The surface that the nanobody covered lay at the two ends of the target, a CopG family transcriptional regulator from Thioclava. It took in a short strand at the N-terminus, the faces of two helices near the C-terminus, the loop between them and the tail of the chain.

The target sequence was: MSVTVTHKRDSVLMRRILEIGEDQIPAQIIAMRREKTLSKLMAEINASVLSDSTEERARAQAALDRLGFL

The starting nanobody (VHH) was: QVQLVESGGGLVQAGGSLRLSCAASGRTSNIYTMGWFRQAPGKEREFVAAIALYDGSTYYADSVKGRFTISRDNAKNTVYLQMNSLKPEDTAVYYCAAVELYRNGNGRVELDNYWGQGTQVTVSS

Backbone model:
């Protein structure tokens, strides 16, 4: 259960979603769609939900929560 | 309370193909993602492929892109891994995984992970 050795180095998109205010999320989604980075964010989240790393799963969980998923 | 049952593993020569299946049963209405991991002897378990059930988006490890295809059968909560152009380094136990996503009583998102027991894939040279 080694979890972090091959971890992606930079997750700027996920960090941005986790750090901004909740009221800013809709505007950020629009910006990411315009920049064509929303699909990249979702790919990062979806890889992280299956990760062996508890920290990566927790970040993905938090991102999904903030994005209003469900 | 999700059970995952893999099938389709076996012995195949290099260059050959196999198709793995993973059937989910039990409380399946909240499954967000299903996918495949593999573990070779003496190595860490590694991600292979996943499919997001909400929109069918697929994701692959770089080592399998172009050779493996993940797909689903919506009616049965079943995913498949079509493995083509197999190499000896693909030899591993392949595990099906599922992620359940739901909101708890506090309104927060929760993830629950489920794993199958694995199916052996052996690729001979």
């Amino acid at each position: 259960m080694s979890v972090t050795v091959t971890h992606k180095r930079d997750s700027v998109l996920m960090r941005r979603i986790l750090e901004i205010g909740e009221d800013q999320i809709p505007a950020q989604i629009i910006a990411m769609r315009r920049e064509k980075t929303l699909s990249k964010l979702m790919a990062e989240i979806n890889a992280s939900v299956l990760s062996d790393s508890t920290e990566e799963r927790a970040r993905a969980q938090a991102a999904l929560d903030r994005l209003g998923f469900l | 309370q999700v059970q995952l049952v893999e099938s389709g593993g076996g012995l195949v020569q290099a260059g050959g193909s196999l198709r793995l299946s993973c059937a989910a049963s039990g409380r399946t209405s909240n499954i967000y993602t299903m996918g495949w991991f593999r573990q070779a002897p003496g190595k860490e378990r590694e991600f292979v492929a996943a499919i997001a059930l909400y929109d069918g988006s697929t994701y692959y490890a770089d080592s399998v892109k172009g050779r493996f295809t993940i797909s689903r059968d919506n009616a049965k909560n079943t995913v498949y891994l079509q493995m083509n152009s197999l190499k000896p380094e693909d030899t591993a136990v392949y595990y099906c995984a599922a992620v359940e996503l739901y909101r708890n009583g506090n309104g927060r998102v929760e993830l629950d992970n489920y794993w199958g027991q694995g199916t052996q894939v052996t690729v001979s040279s």

All structures and effects described here were computed, by modelling each complex and assessing its interface, and none was measured. Residues are numbered sequentially along each chain, without an antibody numbering scheme. Each mutant carried one swap in the nanobody and was compared with the template, the best design up to that point. The first template was the starting sequence, which the model could not place on the target with confidence.

Arg103Val, in CDR3, made predicted binding weaker. The swap traded a long, positively charged side chain for a short hydrophobic one. Neither version settled into a trustworthy position on the target, so no particular contact could account for the drop.

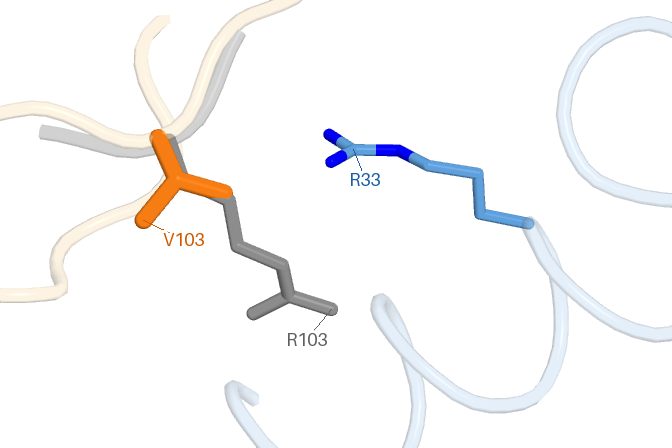
Arg103Val is shown near the target's Arg33, with the old binder laid onto the new pose, the old side chain in gray, the new one in orange and target residues in blue. Only one of the repeated predictions is pictured each time, with dashes for its possible hydrogen bonds; a bond that most other predictions lack is treated as absent in the text.

Asn113Arg, also in CDR3, had a positive predicted effect and became the template. The complex now took a defined shape. Arg113 formed a salt bridge with the target's Asp52, hydrogen-bonded to the backbone of Leu50 and Ser51, and lay against Leu50 and Arg57. Arginine has the reach and the hydrogen-bond donors to engage an acid and a loop backbone together, which probably outweighed the nearby like charge of the target's Arg57.

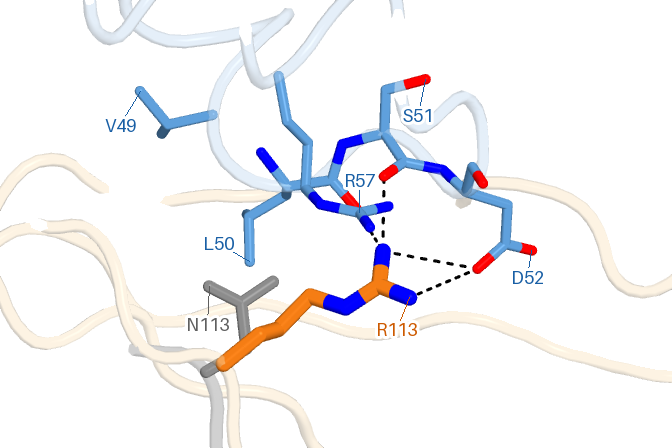
Asn113Arg is shown with the target's Val49, Leu50, Ser51, Asp52 and Arg57.

Thr58Asn, in CDR2, left predicted binding about the same, and the template was kept. The threonine had only grazed the target's Met1, and the asparagine found no lasting partner, so there was little to lose.

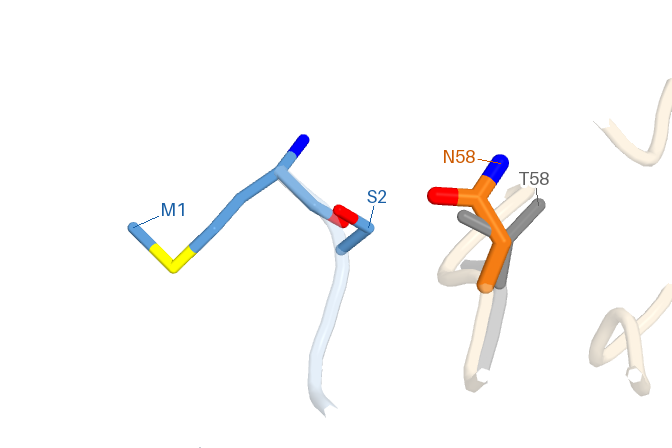
Thr58Asn is shown beside the target's Met1 and Ser2.

Next door, Ser57Ile made no real difference to predicted affinity. The serine had made no consistent contact, whereas the isoleucine rested against the target's Met1. The binder's Thr58 also gained a hydrogen bond to the Met1 backbone, and both Thr58 and Tyr60 met the target's Ser2. Chain ends are often mobile, which may be why these additions brought no benefit. The swap was not carried forward.

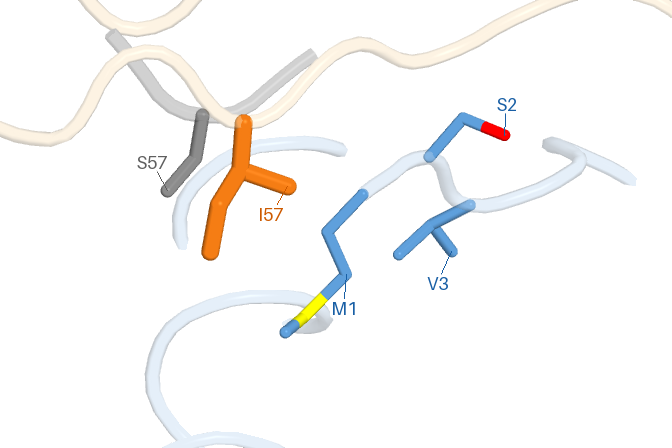
Ser57Ile is shown with the target's Met1, Ser2 and Val3.

The predicted effect of Tyr54Glu, in CDR2, was neutral. The tyrosine had hydrogen-bonded to the target's Asn46 and leaned on Phe69, and the glutamate did neither. The binder's Tyr32 and Leu101 also left Phe69. Meanwhile its Phe37 reached the target's Asp52, Tyr59 reached Ala47, and Arg103 bonded to the backbone of Asp65. Gains and losses may have cancelled, and the template stood.

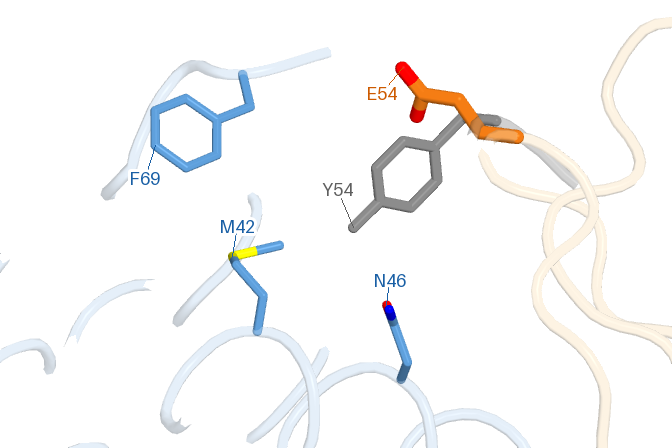
Tyr54Glu is shown with the target's Met42, Asn46 and Phe69.

With Tyr54His, predicted binding was again essentially unchanged, and the tyrosine stayed. Histidine likewise held no contact, and Tyr32 and Leu101 again came away from the target's Phe69. The binder's Tyr60 lost a backbone hydrogen bond to Val3, while Val109 picked up the target's Leu70. Together, these mutants suggested that the contacts with Phe69 were dispensable.

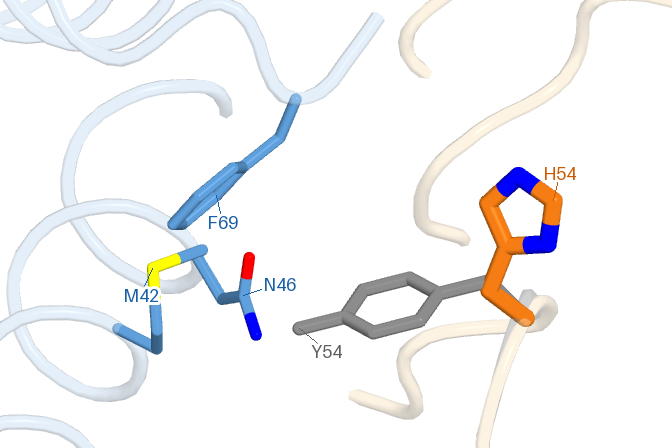
Tyr54His is shown alongside the target's Met42, Asn46 and Phe69.

Predicted affinity rose sharply with Thr33Phe, in CDR1, and this mutant became the template. The threonine had touched only the target's Leu50, but the phenyl ring spread across Asn46, Val49 and Leu50. The binder's Phe47 and Ala50 also closed onto Leu50, and Ser57 reached Met1. In exchange, Tyr32 left the target's Val49 and Phe69, and Phe37 left Leu50. The likely source of the gain was better burial of a hydrophobic helix face that a small polar side chain had only partly covered.

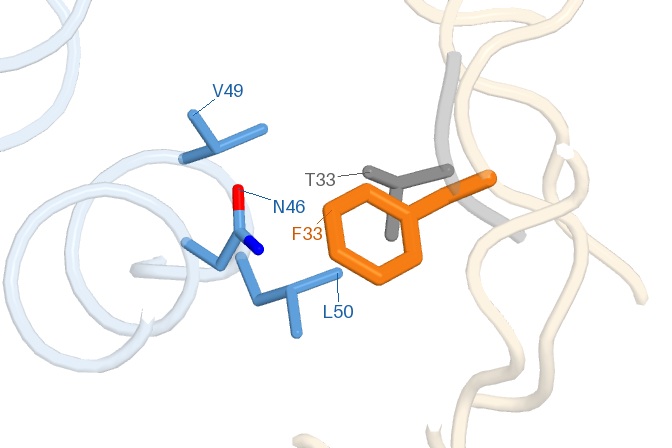
Thr33Phe is shown with the target's Asn46, Val49 and Leu50.

Tyr32Phe, at the adjacent position, was expected to hurt badly and was dropped. Removing the hydroxyl removed a hydrogen bond to the target's Asn46, which the remaining ring scarcely brushed. The binder's Ser57, Thr58 and Lys65 also lost contacts with the target's Met1, Ser2 and Thr4, respectively. New contacts from Tyr59 to the target's Ala43 and from Val99 to Val49 did not compensate. The hydroxyl appeared to help set the alignment of the wider interface.

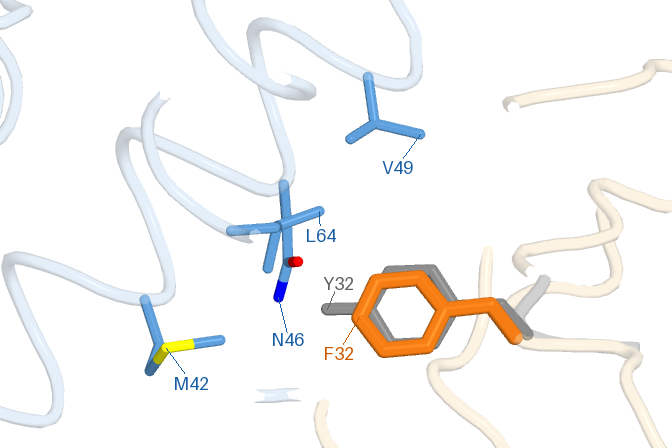
Tyr32Phe is shown with the target's Met42, Asn46, Val49 and Leu64.

Arg113His made the nanobody much less likely to bind, by the model. Arginine had paired with the target's Asp52 and lain along Arg57, whereas histidine made only glancing contact with Val49 and Arg57. Being shorter and mostly uncharged at neutral pH, it presumably could not replace the salt bridge. Arg113 was retained.

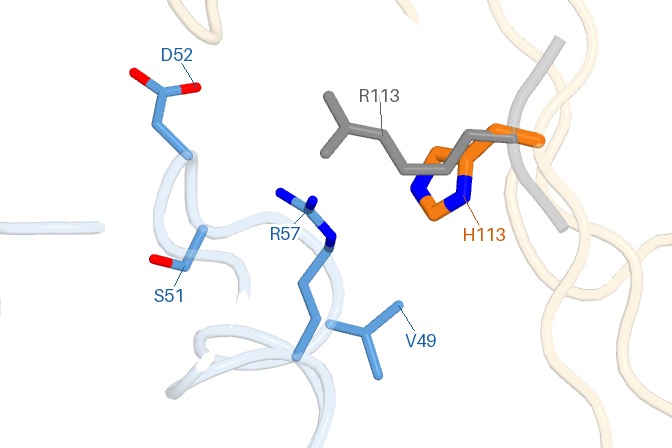
Arg113His is shown with the target's Val49, Ser51, Asp52 and Arg57.

Tyr59Lys, in CDR2, had a strongly negative predicted effect. The tyrosine had spanned the target's strand and helix, contacting Val3, Val5, Asn46 and Leu50 and hydrogen-bonding to Asn46. Lysine reached only Ala47. The binder's Phe47 lost Val5 and Leu50, and Ser57 lost Met1, while Tyr32 and Leu101 moved onto the target's C-terminal tail. A flexible, charged side chain seemed a poor substitute for a ring in this largely hydrophobic site, and the template was kept.

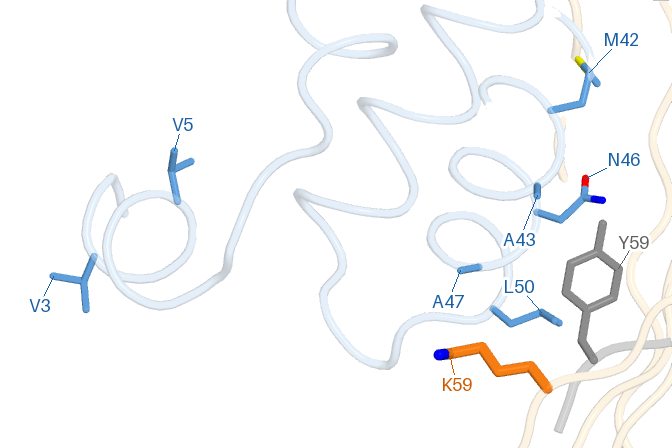
Tyr59Lys is shown with the target's Val3, Val5, Asn46, Ala47, Leu50 and nearby helix residues.

Predicted binding was also far weaker with Tyr59Glu, which was set aside. The glutamate kept no stable contact, and the nanobody shifted on the target. Its Phe33 and Phe47 came off Leu50 and Ser57 came off Met1, while Tyr32 and Tyr54 met the target's tail. Since either charge was costly, the lost ring and the difficulty of burying a charge were likelier causes than the sign of that charge.

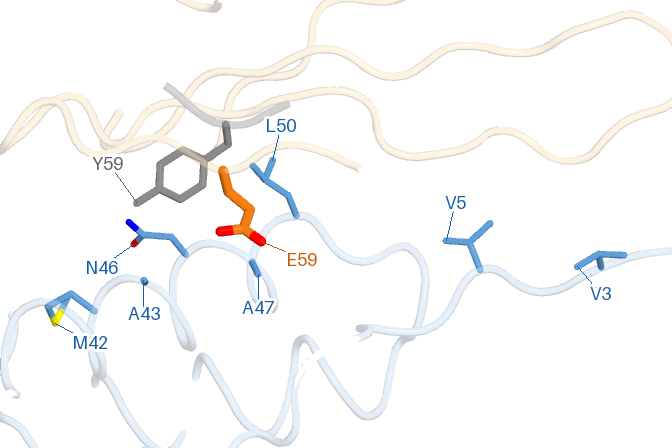
Tyr59Glu is shown among the target's Val3, Val5, Met42, Ala43, Asn46, Ala47 and Leu50.

Leu111Val, in CDR3, lowered predicted affinity and was not adopted. Leucine had touched the target's Val49 on one helix and Gln61 on the other, but valine kept only Gln61. Both side chains are hydrophobic, so the loss probably came down to reach.

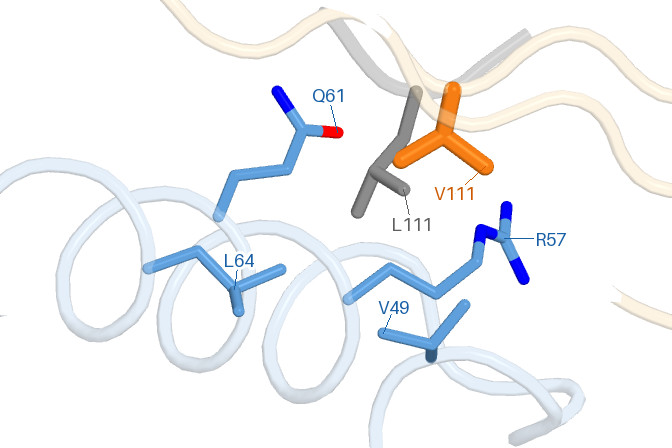
Leu111Val is shown with the target's Val49, Arg57, Gln61 and Leu64.

The Arg103Leu mutant was far less likely to bind, according to the model, and the arginine stayed. In this template Arg103 formed a salt bridge with the target's Asp65, hydrogen-bonded to the backbone of the terminal Leu70 and rested against that residue. With leucine, the nanobody could no longer be placed reliably. As with the earlier valine, a hydrophobic side chain offered neither charge nor hydrogen-bond donors, which this acidic end of the target appeared to need.

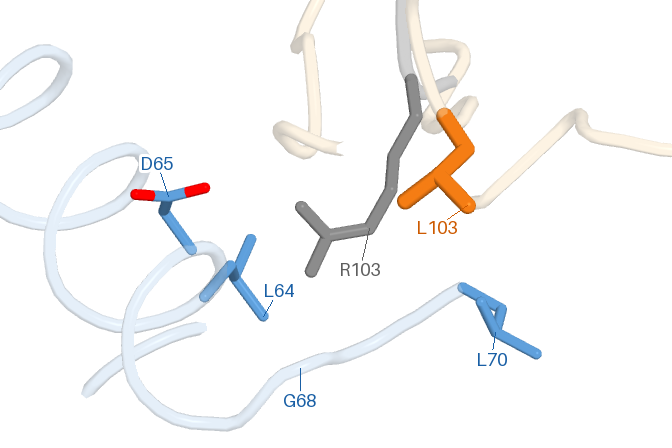
Arg103Leu is shown with the target's Leu64, Asp65, Gly68 and Leu70.

Tyr54Asp was expected to hurt, and the template did not change. By this stage Tyr54 had no persistent contact with the target, and the aspartate had none either, so the contacts did not explain the result. Charge alone was an unconvincing reason, since glutamate had been tolerated here, though on an earlier template.

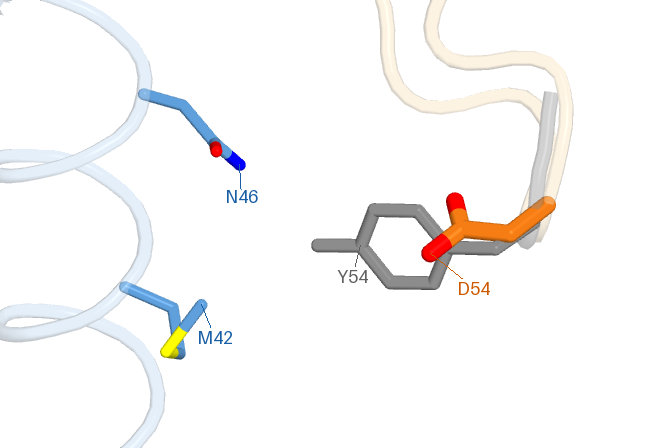
Tyr54Asp is shown near the target's Met42 and Asn46.

Predicted affinity held roughly level with Thr58Phe, which was not kept. In this template the backbone of Thr58 was hydrogen-bonded to the backbone of the target's Met1 and Val3, as in a β-sheet. Phenylalanine preserved that pairing and replaced a hydrogen bond to Ser2 with a packing contact. Like the earlier asparagine, it suggested that the side chain here mattered little.

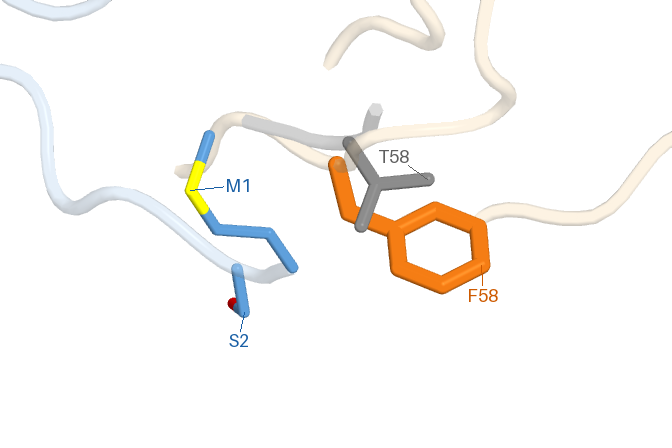
Thr58Phe is shown beside the target's Met1 and Ser2.

Arg113Asn, a return to the starting residue, made predicted binding much weaker and was discarded. The salt bridge to the target's Asp52 and the contact with Arg57 went with the arginine, and the model no longer found a dependable arrangement. Even with Phe33 present, the complex seemed to rely on a long, positive side chain here.

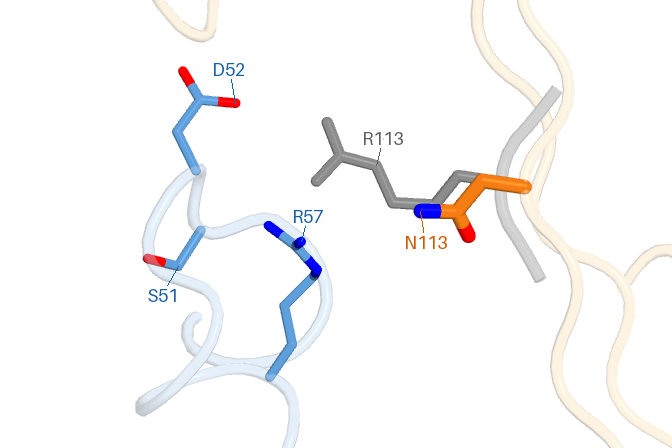
Arg113Asn is shown with the target's Ser51, Asp52 and Arg57, the mutant laid onto the earlier design's pose.

Ala52Asn, in CDR2, made predicted binding stronger and was taken into the template. The alanine had made no regular contact, and the asparagine only skimmed the target's Asn46, while the binder's Leu101 lost its contact with Leu64. A polar amide may have suited the surroundings of Asn46, but these small changes did not clearly explain the gain.

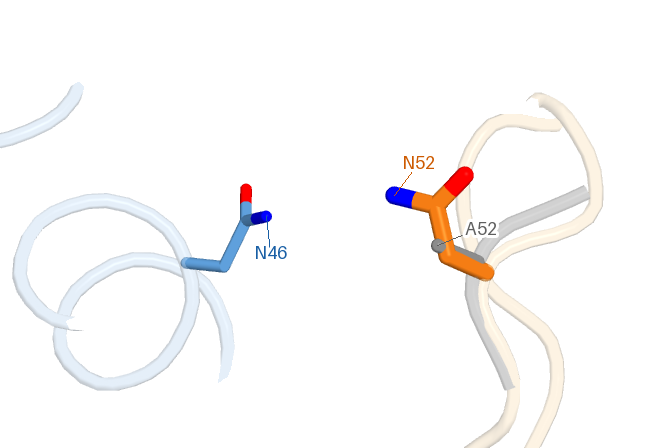
Ala52Asn is shown with the target's Asn46.

The predicted effect of Tyr59Phe was negative, so the tyrosine remained. The ring still contacted the target's Val3, Val5, Asn46 and Leu50, but the hydrogen bond to Asn46 was gone, and the binder's Lys65 slipped off Thr4. The penalty was smaller than those of lysine and glutamate on the previous template. This suggested that the ring did much of the work and the hydroxyl added to it.

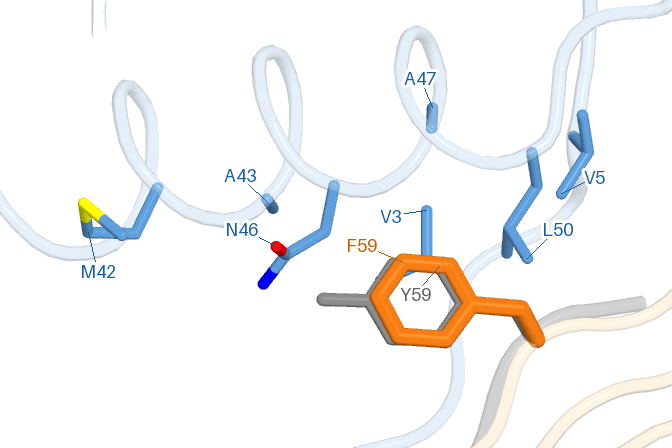
Tyr59Phe is shown with the target's Val3, Val5, Asn46, Leu50 and neighboring helix residues.

The best design overall combined Asn113Arg, Thr33Phe and Ala52Asn. Its predicted binding was far stronger than that of the starting nanobody, although the modelled interface was only moderately confident.

Its sequence was: QVQLVESGGGLVQAGGSLRLSCAASGRTSNIYFMGWFRQAPGKEREFVAAINLYDGSTYYADSVKGRFTISRDNAKNTVYLQMNSLKPEDTAVYYCAAVELYRNGNGRVELDRYWGQGTQVTVSS

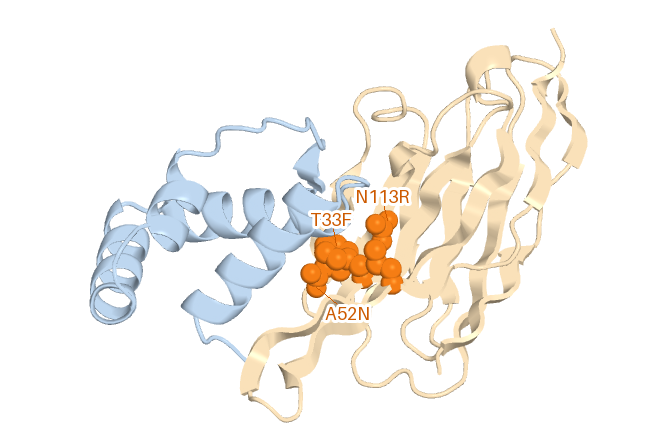
The whole final complex is shown with the target in pale blue, the binder in pale orange and the side chains that differ from the start as orange spheres.

Taken together, the predictions favored aromatic cover over the target's Asn46, Val49 and Leu50, with basic residues facing its acids. On the binder, that meant phenylalanine at position 33 and tyrosines at 32 and 59, whose hydroxyls both bonded to the target's Asn46. Leucine at 111 had the length to reach Val49, and asparagine at 52 was preferred to alanine for unclear reasons. Arginine was favored at 113 for the target's Asp52 and at 103 for Asp65 and the C-terminus. The binder's Arg45 and Arg108 also paired with Asp52 and Asp65, respectively, but were never varied. Binder positions 58 and 60 paired with the target's N-terminal strand through their backbones, and the side chains tried at 57 and 58 added no predicted benefit.

The predictions argued against putting a charge at binder position 59, removing either tyrosine hydroxyl that met the target's Asn46, shortening Leu111, placing aspartate at 54, or giving up the arginines at 103 and 113.